# Reshaping a minibinder for an alphaproteobacterial attachment protein

An aspartate on a target loop, paired with both an arginine and a lysine of the starting binder, is this site's landmark. The target is the protein required for attachment to host cells, from Alphaproteobacteria, and the 69-residue minibinder meets it with two helices. All structures and binding effects here are computed rather than measured.

Target sequence: MITDGRTLVLAADGARARLFEEPRRGGSLIEHPDWLADLAPKVFPSPGPGAVHDRMGHANHGLATVTAADKSARDFLTRLGARLAHLVDEHDFDHLIVFAPPRALGMLREALPKALHQRLALDQPHDRVDEDAETLREAVRALRQSAP

Starting binder: SAREELLARIENMAKIVARKARNLPRLLEAIAKMRPGSPEYEHSKHKAEMAVKYLPDAIEQLQELIAQL

The predicted pose of the binder on its target:
Amino acid sequence: MITDGRTLVLAADGARARLFEEPRRGGSLIEHPDWLADLAPKVFPSPGPGAVHDRMGHANHGLATVTAADKSARDFLTRLGARLAHLVDEHDFDHLIVFAPPRALGMLREALPKALHQRLALDQPHDRVDEDAETLREAVRALRQSAP
Amino acid sequence: SAREELLARIENMAKIVARKARNLPRLLEAIAKMRPGSPEYEHSKHKAEMAVKYLPDAIEQLQELIAQL
């Protein structure tokens, strides 16, 4: 994949995101925390205790808590996708690269506006939210080397 | 081959330069129809400022790639 130009690099999971600018291919990453400052996950109400579900599509017992967490992550990642589309347009980015755990990555890809799909140059199903900028820079380099 | 890859990178960077150059007149035409100071005016003005800011850098990157031929 050809990814020369200015790239927006995202590291996210279902609850957190960090956003970096790569000014040119292989360059040092510049973190922009203020671009995500008002983006926080919402806490959703859990279903009532002891909720009964039939076998056709609903879990009962502890799986209700997993469903609430999935709903929180899906909401967060949907709002993140809209923010990314705004940032790409506003700041004239050429490409988007995404690092996220597999479920979060899937949710984000579903939530991204179609116009942004053409800018999603590379992704990796890997949680890198806690990595520093230099480690993440090396991850981008490695991802480009392994891409067809 | 490494040369084929370099030519593809040059083509890609040339397309980026062209897109930025095309976008600026479109933004300026749109701005001319907007009320000064409105939110859409300020947004379009900011986008125009970004295009002007980053076009020279895109051209420089293209020049660097061509120099590798």

That aspartate, target Asp92, shares an acidic stretch with target Asp89, Glu90 and Asp94. The site also includes the target's N-terminal segment and its loop bearing Arg24 and Arg25. Below, residues belong to the binder unless marked as the target's. Each step makes one or more swaps in the current lead, initially the starting binder.

## Step 1

Would p.Arg9Asp + p.His46Tyr + p.Asp57Gln be preferred over the current lead for engaging the target?

Result: No, the lead is predicted to bind far better. Its Arg9, on helix 1, forms a salt bridge with target Asp4. On helix 2, His46 rests against target Glu90 and Asp57 grazes target Pro23 and Arg24. The variant has no reliable placement. Aspartate at position 9 may repel target Asp4, but the swaps cannot be judged separately.

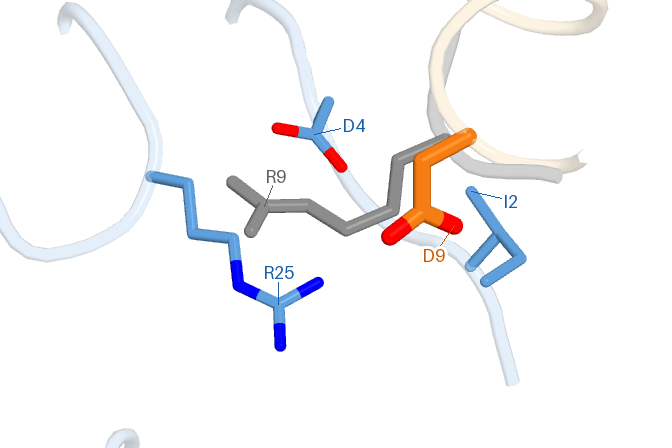
The p.Arg9Asp swap laid onto the lead's pose near target Ile2, Asp4 and Arg25, with the old side chain gray, the new one orange and target residues blue. The close-ups each come from a single predicted structure, whose polar contacts are dashed; the text goes by what most predictions agree on, which may be fewer bonds.

## Step 2

Does p.Ile16Arg give the target a stronger partner than the current lead?

Result: No, a weaker one is predicted. Ile16, on helix 1, lies against target Asp94. Arginine keeps that contact, adding a salt bridge to it and a hydrogen bond to target His95. However, Met13 loses target Gly5 and Arg19 loses its bridge to target Asp92, which may outweigh the gains.

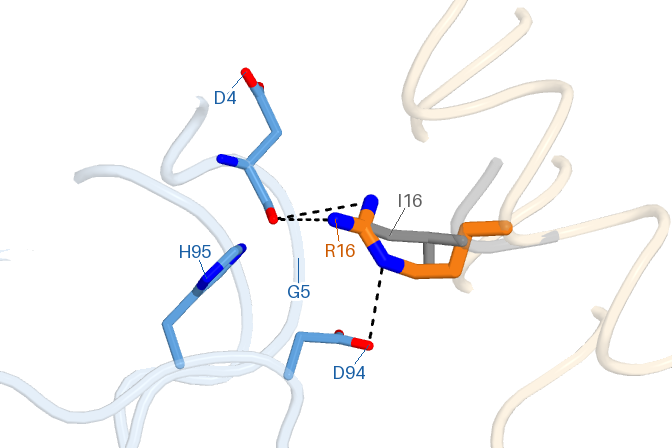
The p.Ile16Arg swap with target Asp4, Gly5, Asp94 and His95.

## Step 3

Does p.Met13Arg + p.Lys20Asn + p.Ala51Asn damage binding?

Result: It does; predicted binding suffers badly. In the lead, Met13 covers target Asp4 and Gly5, Lys20 bridges target Asp92 and Asp94, and Ala51 just reaches target Asp92. The variant finds no convincing fit. Removing lysine's charge from this acidic patch is one plausible cause, though any of the swaps could contribute.

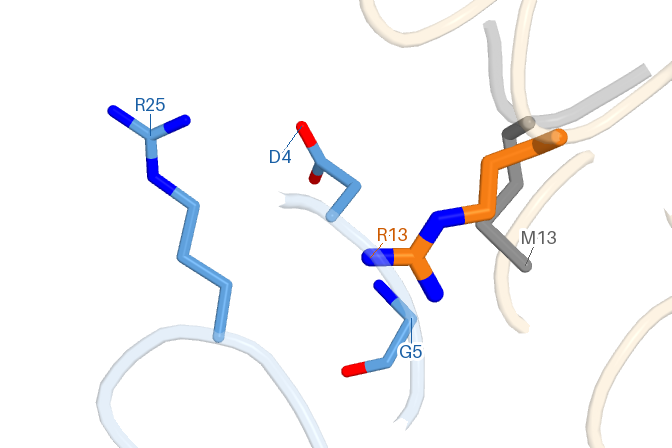
The p.Met13Arg swap laid onto the lead's pose, with target Asp4, Gly5 and Arg25.

## Step 4

What verdict would you give p.Lys47Arg + p.Ala51Ser?

Result: Neutral; predicted binding is flat, and neither swap is kept. On helix 2, arginine reproduces lysine's salt bridge to target Asp89, while serine, like alanine, only brushes target Asp92. New contacts from His43 to target Asp89 and from Met50 to target His91 bring no evident benefit.

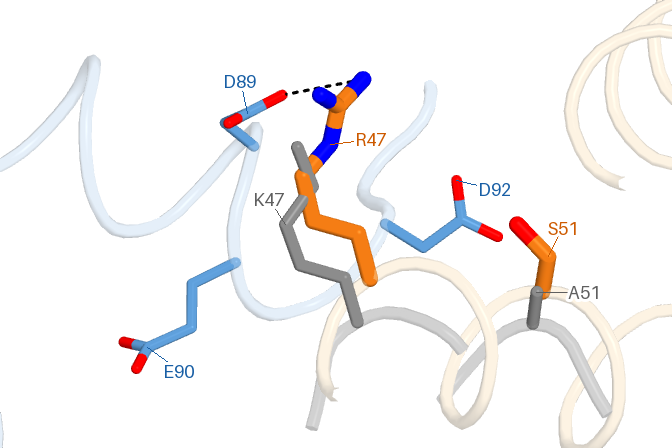
The p.Lys47Arg + p.Ala51Ser swaps with target Asp89, Glu90 and Asp92.

## Step 5

Assume p.His46Phe + p.Lys47His + p.Glu64Gly is introduced. Is binding predicted to drop?

Result: Yes, it is predicted to drop steeply. In the lead, His46 touches target Glu90, Lys47 pairs with target Asp89, and Glu64 pairs with target Arg24. No dependable complex emerges for the variant. Mostly uncharged histidine and glycine are poor substitutes in salt bridges, and glycine may also loosen helix 2, but the individual costs are unknown.

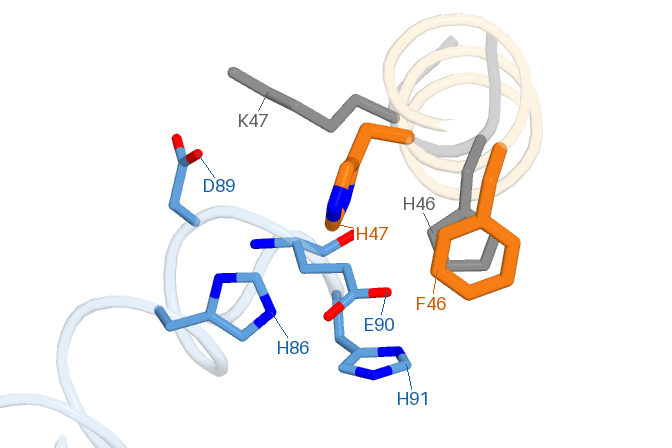
The p.His46Phe + p.Lys47His swaps laid onto the lead's pose, with target His86, Asp89, Glu90 and His91.

## Step 6

Would p.Asn12Ser + p.Arg35Lys + p.Ala51Gly be preferred over the current lead?

Result: No, the lead is expected to bind far better. Its Asn12, on helix 1, sits against target Ile2, loop residue Arg35 has no lasting target contact, and Ala51 skims target Asp92. The variant's placement is uncertain. Shorter serine could lose packing, or glycine could weaken helix 2.

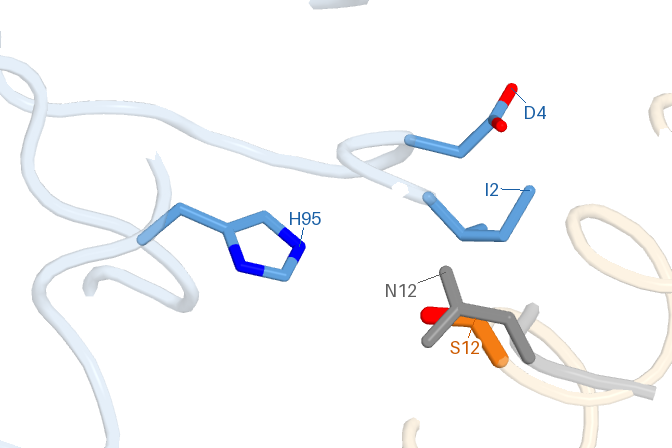
The p.Asn12Ser swap laid onto the lead's pose, with target Ile2, Asp4 and His95.

## Step 7

Could p.Arg9Thr + p.His43Leu + p.His46Lys give the target a stronger partner?

Result: No, a far weaker one is predicted. The binder adopts a different pose. Thr9 hydrogen-bonds to target Ser28, Lys46 meets target Asp38, and Leu43 lacks histidine's faint contact with target His86 and Asp89. Losing the bridge from Arg9 to target Asp4 may help dislodge the original arrangement.

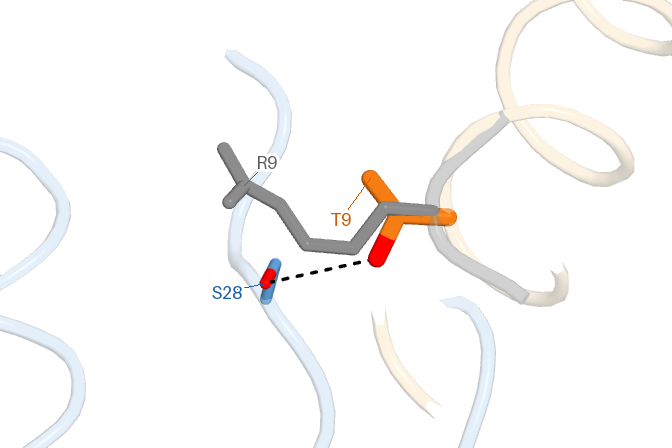
The p.Arg9Thr swap with target Ser28, the old binder laid onto the new pose.

## Step 8

Does p.Met13His damage binding?

Result: It does; modelled binding suffers. Met13, on helix 1, lies across target Asp4 and Gly5. Histidine gains a hydrogen bond to the aspartate but no longer packs against the glycine. Flexible, nonpolar methionine probably follows this surface better than a rigid polar ring.

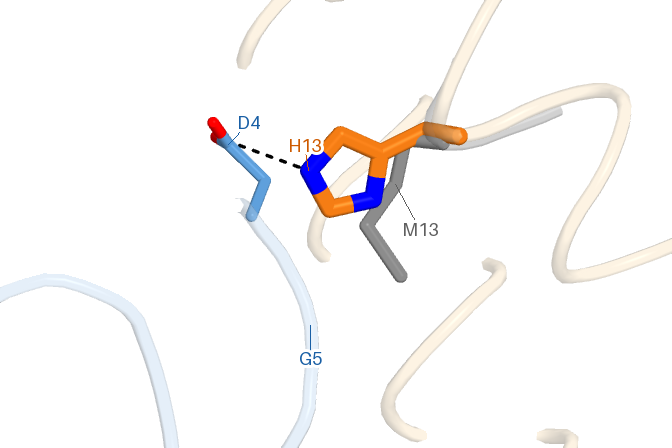
The p.Met13His swap with target Asp4 and Gly5.

## Step 9

What verdict would you give p.Met50Arg?

Result: Favourable; predicted binding goes up, and this becomes the current lead. Met50, on helix 2, only skirts target Glu90, His91 and Asp92. Arginine forms a salt bridge with target Glu90, hydrogen-bonds to its backbone and leans on target His91. Its reach and positive charge appear to suit this acidic stretch. Nearby, His43 gains a hydrogen bond to target Glu90 as His46 loses contact with it.

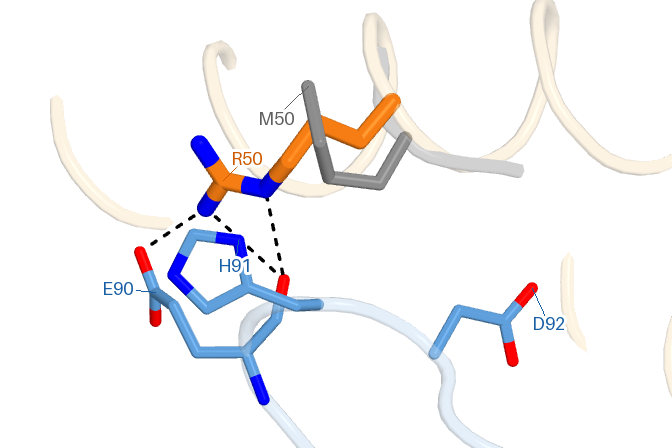
The p.Met50Arg swap with target Glu90, His91 and Asp92.

## Step 10

Assume p.Ala51Tyr is introduced. Is binding predicted to drop?

Result: Yes, a large drop is predicted. Where alanine hardly reaches target Asp92, tyrosine presses against it and makes a hydrogen bond. The binder shifts, gaining some contacts but separating Ala8 from target Ile2 and Arg9 from target Arg25. The ring is probably too bulky for the original fit.

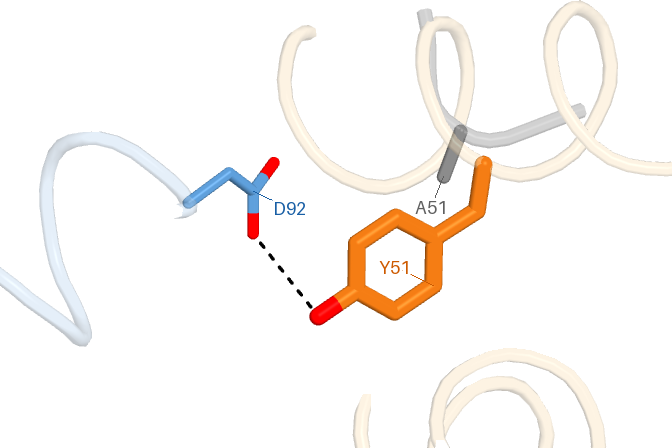
The p.Ala51Tyr swap with target Asp92, the old binder laid onto the new pose.

## Step 11

Would p.Ala51Gly be preferred over the current lead?

Result: No; neither is predicted to bind better, so alanine stays. Its marginal contact with target Asp92 disappears, as does the hydrogen bond from His43 to target Glu90, and both seem dispensable. This hints that p.Asn12Ser matters more in step 6, although the lead has since changed.

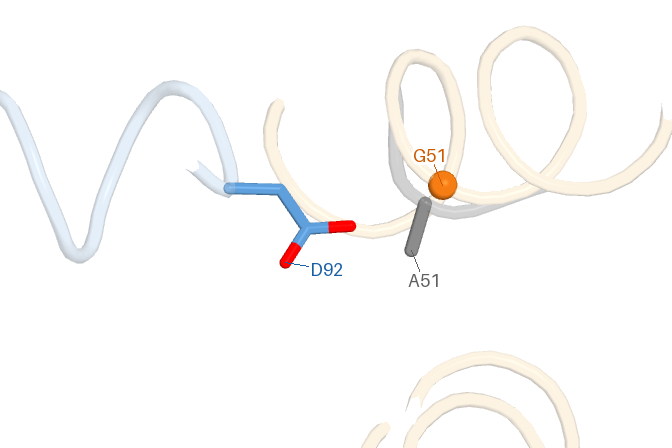
The p.Ala51Gly swap with target Asp92.

## Step 12

Does p.Glu5Ile + p.Ser38Gly give the target a stronger partner?

Result: Yes, a stronger one is predicted, and both swaps carry forward. Glu5, on helix 1, grazes target Arg25, whereas isoleucine makes no consistent target contact. Nor does loop position 38, before or after. The contacts do not explain this gain.

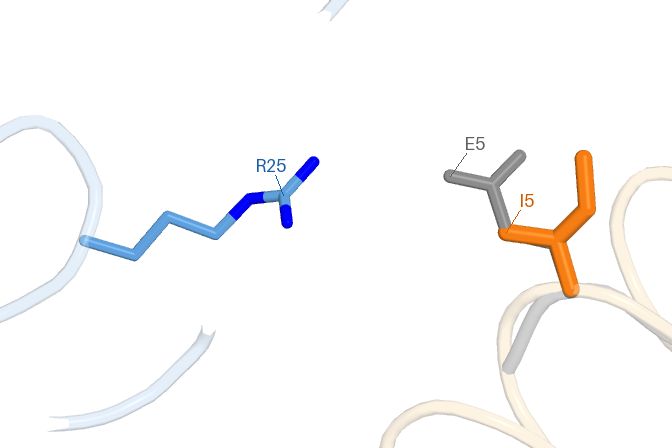
The p.Glu5Ile swap with target Arg25.

## Step 13

Does p.Ala8Leu + p.His46Glu + p.Gln61Met damage binding?

Result: It doesn't; predicted binding improves, and all three swaps join the current lead. On helix 1, Leu8 offers target Ile2 a larger nonpolar surface than alanine does. On helix 2, Met61 keeps glutamine's contact with target Arg24 and adds target Gly5. Position 46 has no stable target contact either way, though neighbouring Lys47 now touches target Glu90. Better packing may explain the gain, but this step isolates no swap.

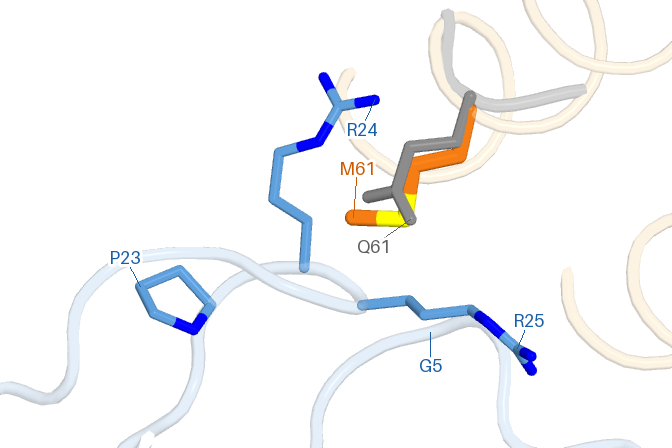
The p.Gln61Met swap with target Gly5, Pro23, Arg24 and Arg25.

## Step 14

What verdict would you give p.Arg9Met?

Result: Unfavourable; predicted binding goes down sharply. Arg9 bridges to target Asp4 while lying beside the like-charged target Arg25. Methionine would remove both attraction and repulsion, and the variant cannot be placed reliably. The salt bridge seems to matter more, consistent with the aspartate and threonine variants in steps 1 and 7.

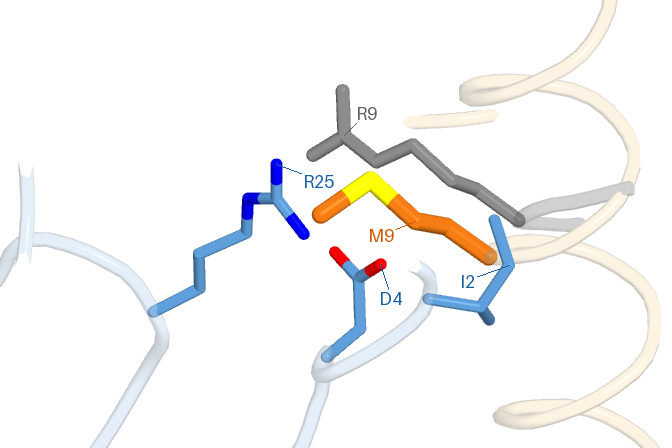
The p.Arg9Met swap laid onto the lead's pose, with target Ile2, Asp4 and Arg25.

## Step 15

Assume p.Leu8Tyr + p.Arg50Val + p.Leu65Phe is introduced. Is binding predicted to drop?

Result: Yes, it is predicted to fall a long way. In the lead, Leu8 meets target Ile2, Arg50 engages target Glu90 and His91, and Leu65, on helix 2, brushes target Asp4. The variant has no clear binding mode. Valine lacks arginine's reach and charge, and the new aromatic rings may also crowd the target's N-terminal segment.

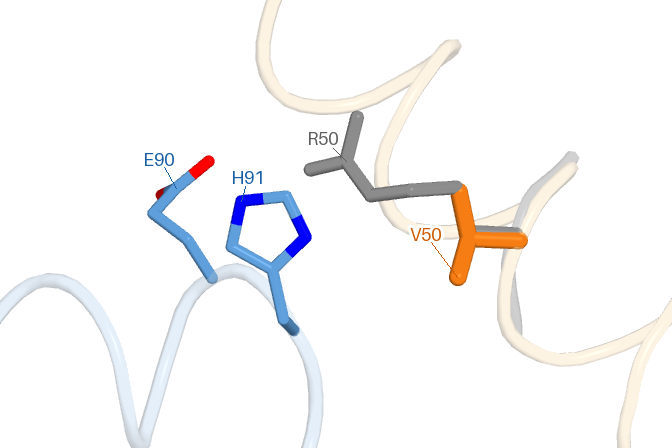
The p.Arg50Val swap laid onto the lead's pose, with target Glu90 and His91.

## Step 16

Would p.Met61Gln be preferred over the current lead?

Result: No; modelled binding is about equal, and methionine stays. Restoring glutamine keeps the contact with target Arg24 and gives up target Gly5. The gain in step 13 therefore probably comes from Leu8, Glu46 or both.

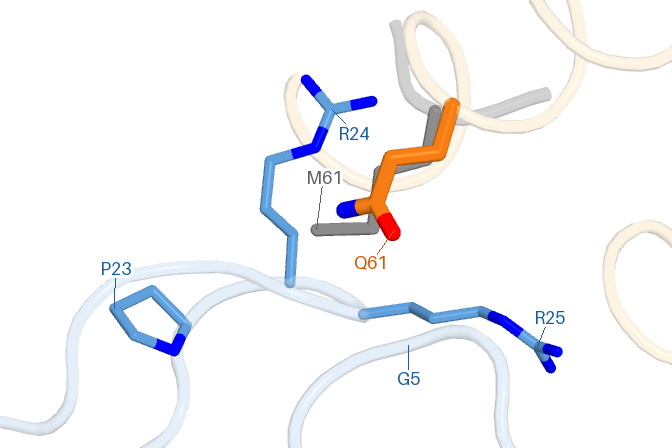
The p.Met61Gln swap with target Gly5, Pro23, Arg24 and Arg25.

## Step 17

Could p.Ile16Ala give the target a stronger partner?

Result: No, a much weaker one is predicted. Ile16 rests against target Asp94, and trimming it to a methyl group leaves no trustworthy pose. Its bulk seems to matter even against a charged neighbour.

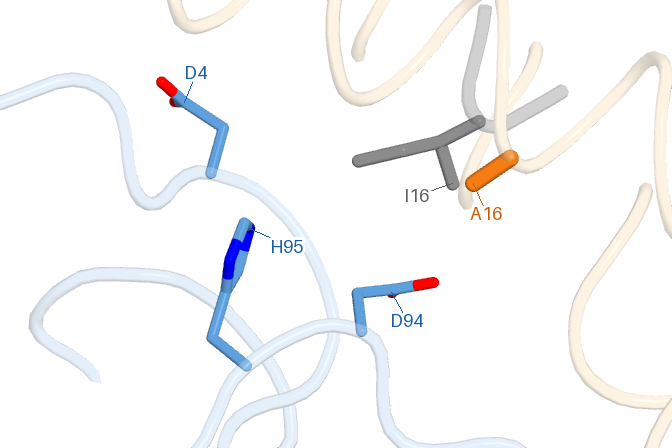
The p.Ile16Ala swap laid onto the lead's pose, with target Asp4, Asp94 and His95.

## Step 18

Does p.Ile16Asp damage binding?

Result: It does; predicted binding suffers severely. Aspartate would replace isoleucine's packing with a negative charge beside target Asp94, and no credible complex emerges. Repulsion is plausible, but alanine's result suggests that lost bulk could suffice. Arginine, which preserves the packing, costs less in step 2.

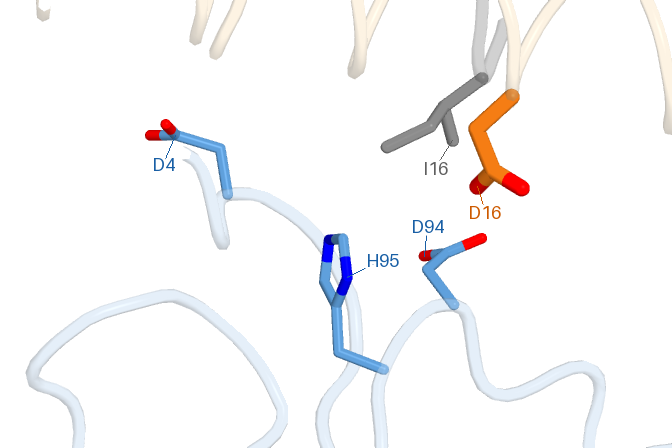
The p.Ile16Asp swap laid onto the lead's pose, with target Asp4, Asp94 and His95.

## What this target wants from a binder

The best design overall comes from step 13 and carries p.Glu5Ile + p.Ala8Leu + p.Ser38Gly + p.His46Glu + p.Met50Arg + p.Gln61Met. It is predicted to bind far better than the starting binder, with a confidently modelled interface.

Final binder: SAREILLLRIENMAKIVARKARNLPRLLEAIAKMRPGGPEYEHSKEKAERAVKYLPDAIEMLQELIAQL

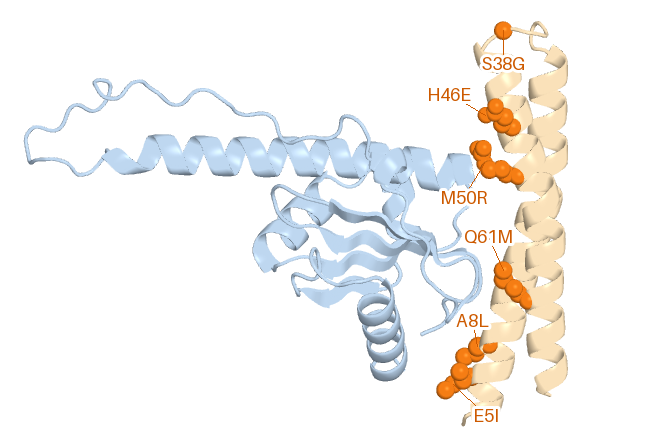
The final complex, with the target pale blue, the binder pale orange and side chains that differ from the start shown as orange spheres.

The predictions favour long, positive side chains facing the target's acidic residues. Single swaps support Arg9 against target Asp4 and Arg50 against target Glu90. Arg19 and Lys20 bridge target Asp92 and Asp94, lysine or arginine at position 47 pairs with target Asp89, and Glu64 complements target Arg24, though none of these is tested alone.

For packing, the predictions favour bulky, nonpolar Ile16 and flexible Met13. Leu8 and Asn12 cover target Ile2, and Tyr54 hydrogen-bonds to target Arg6, but their separate contributions are unknown. Position 61 accepts methionine or glutamine, and position 51 is best kept small.

The predictions argue against removing the charge at position 9, shrinking position 16 or putting a large ring at position 51. They also caution against chasing a new hydrogen bond at the expense of the existing fit: His13, Arg16 and Tyr51 each add polar bonding, yet each lowers predicted binding.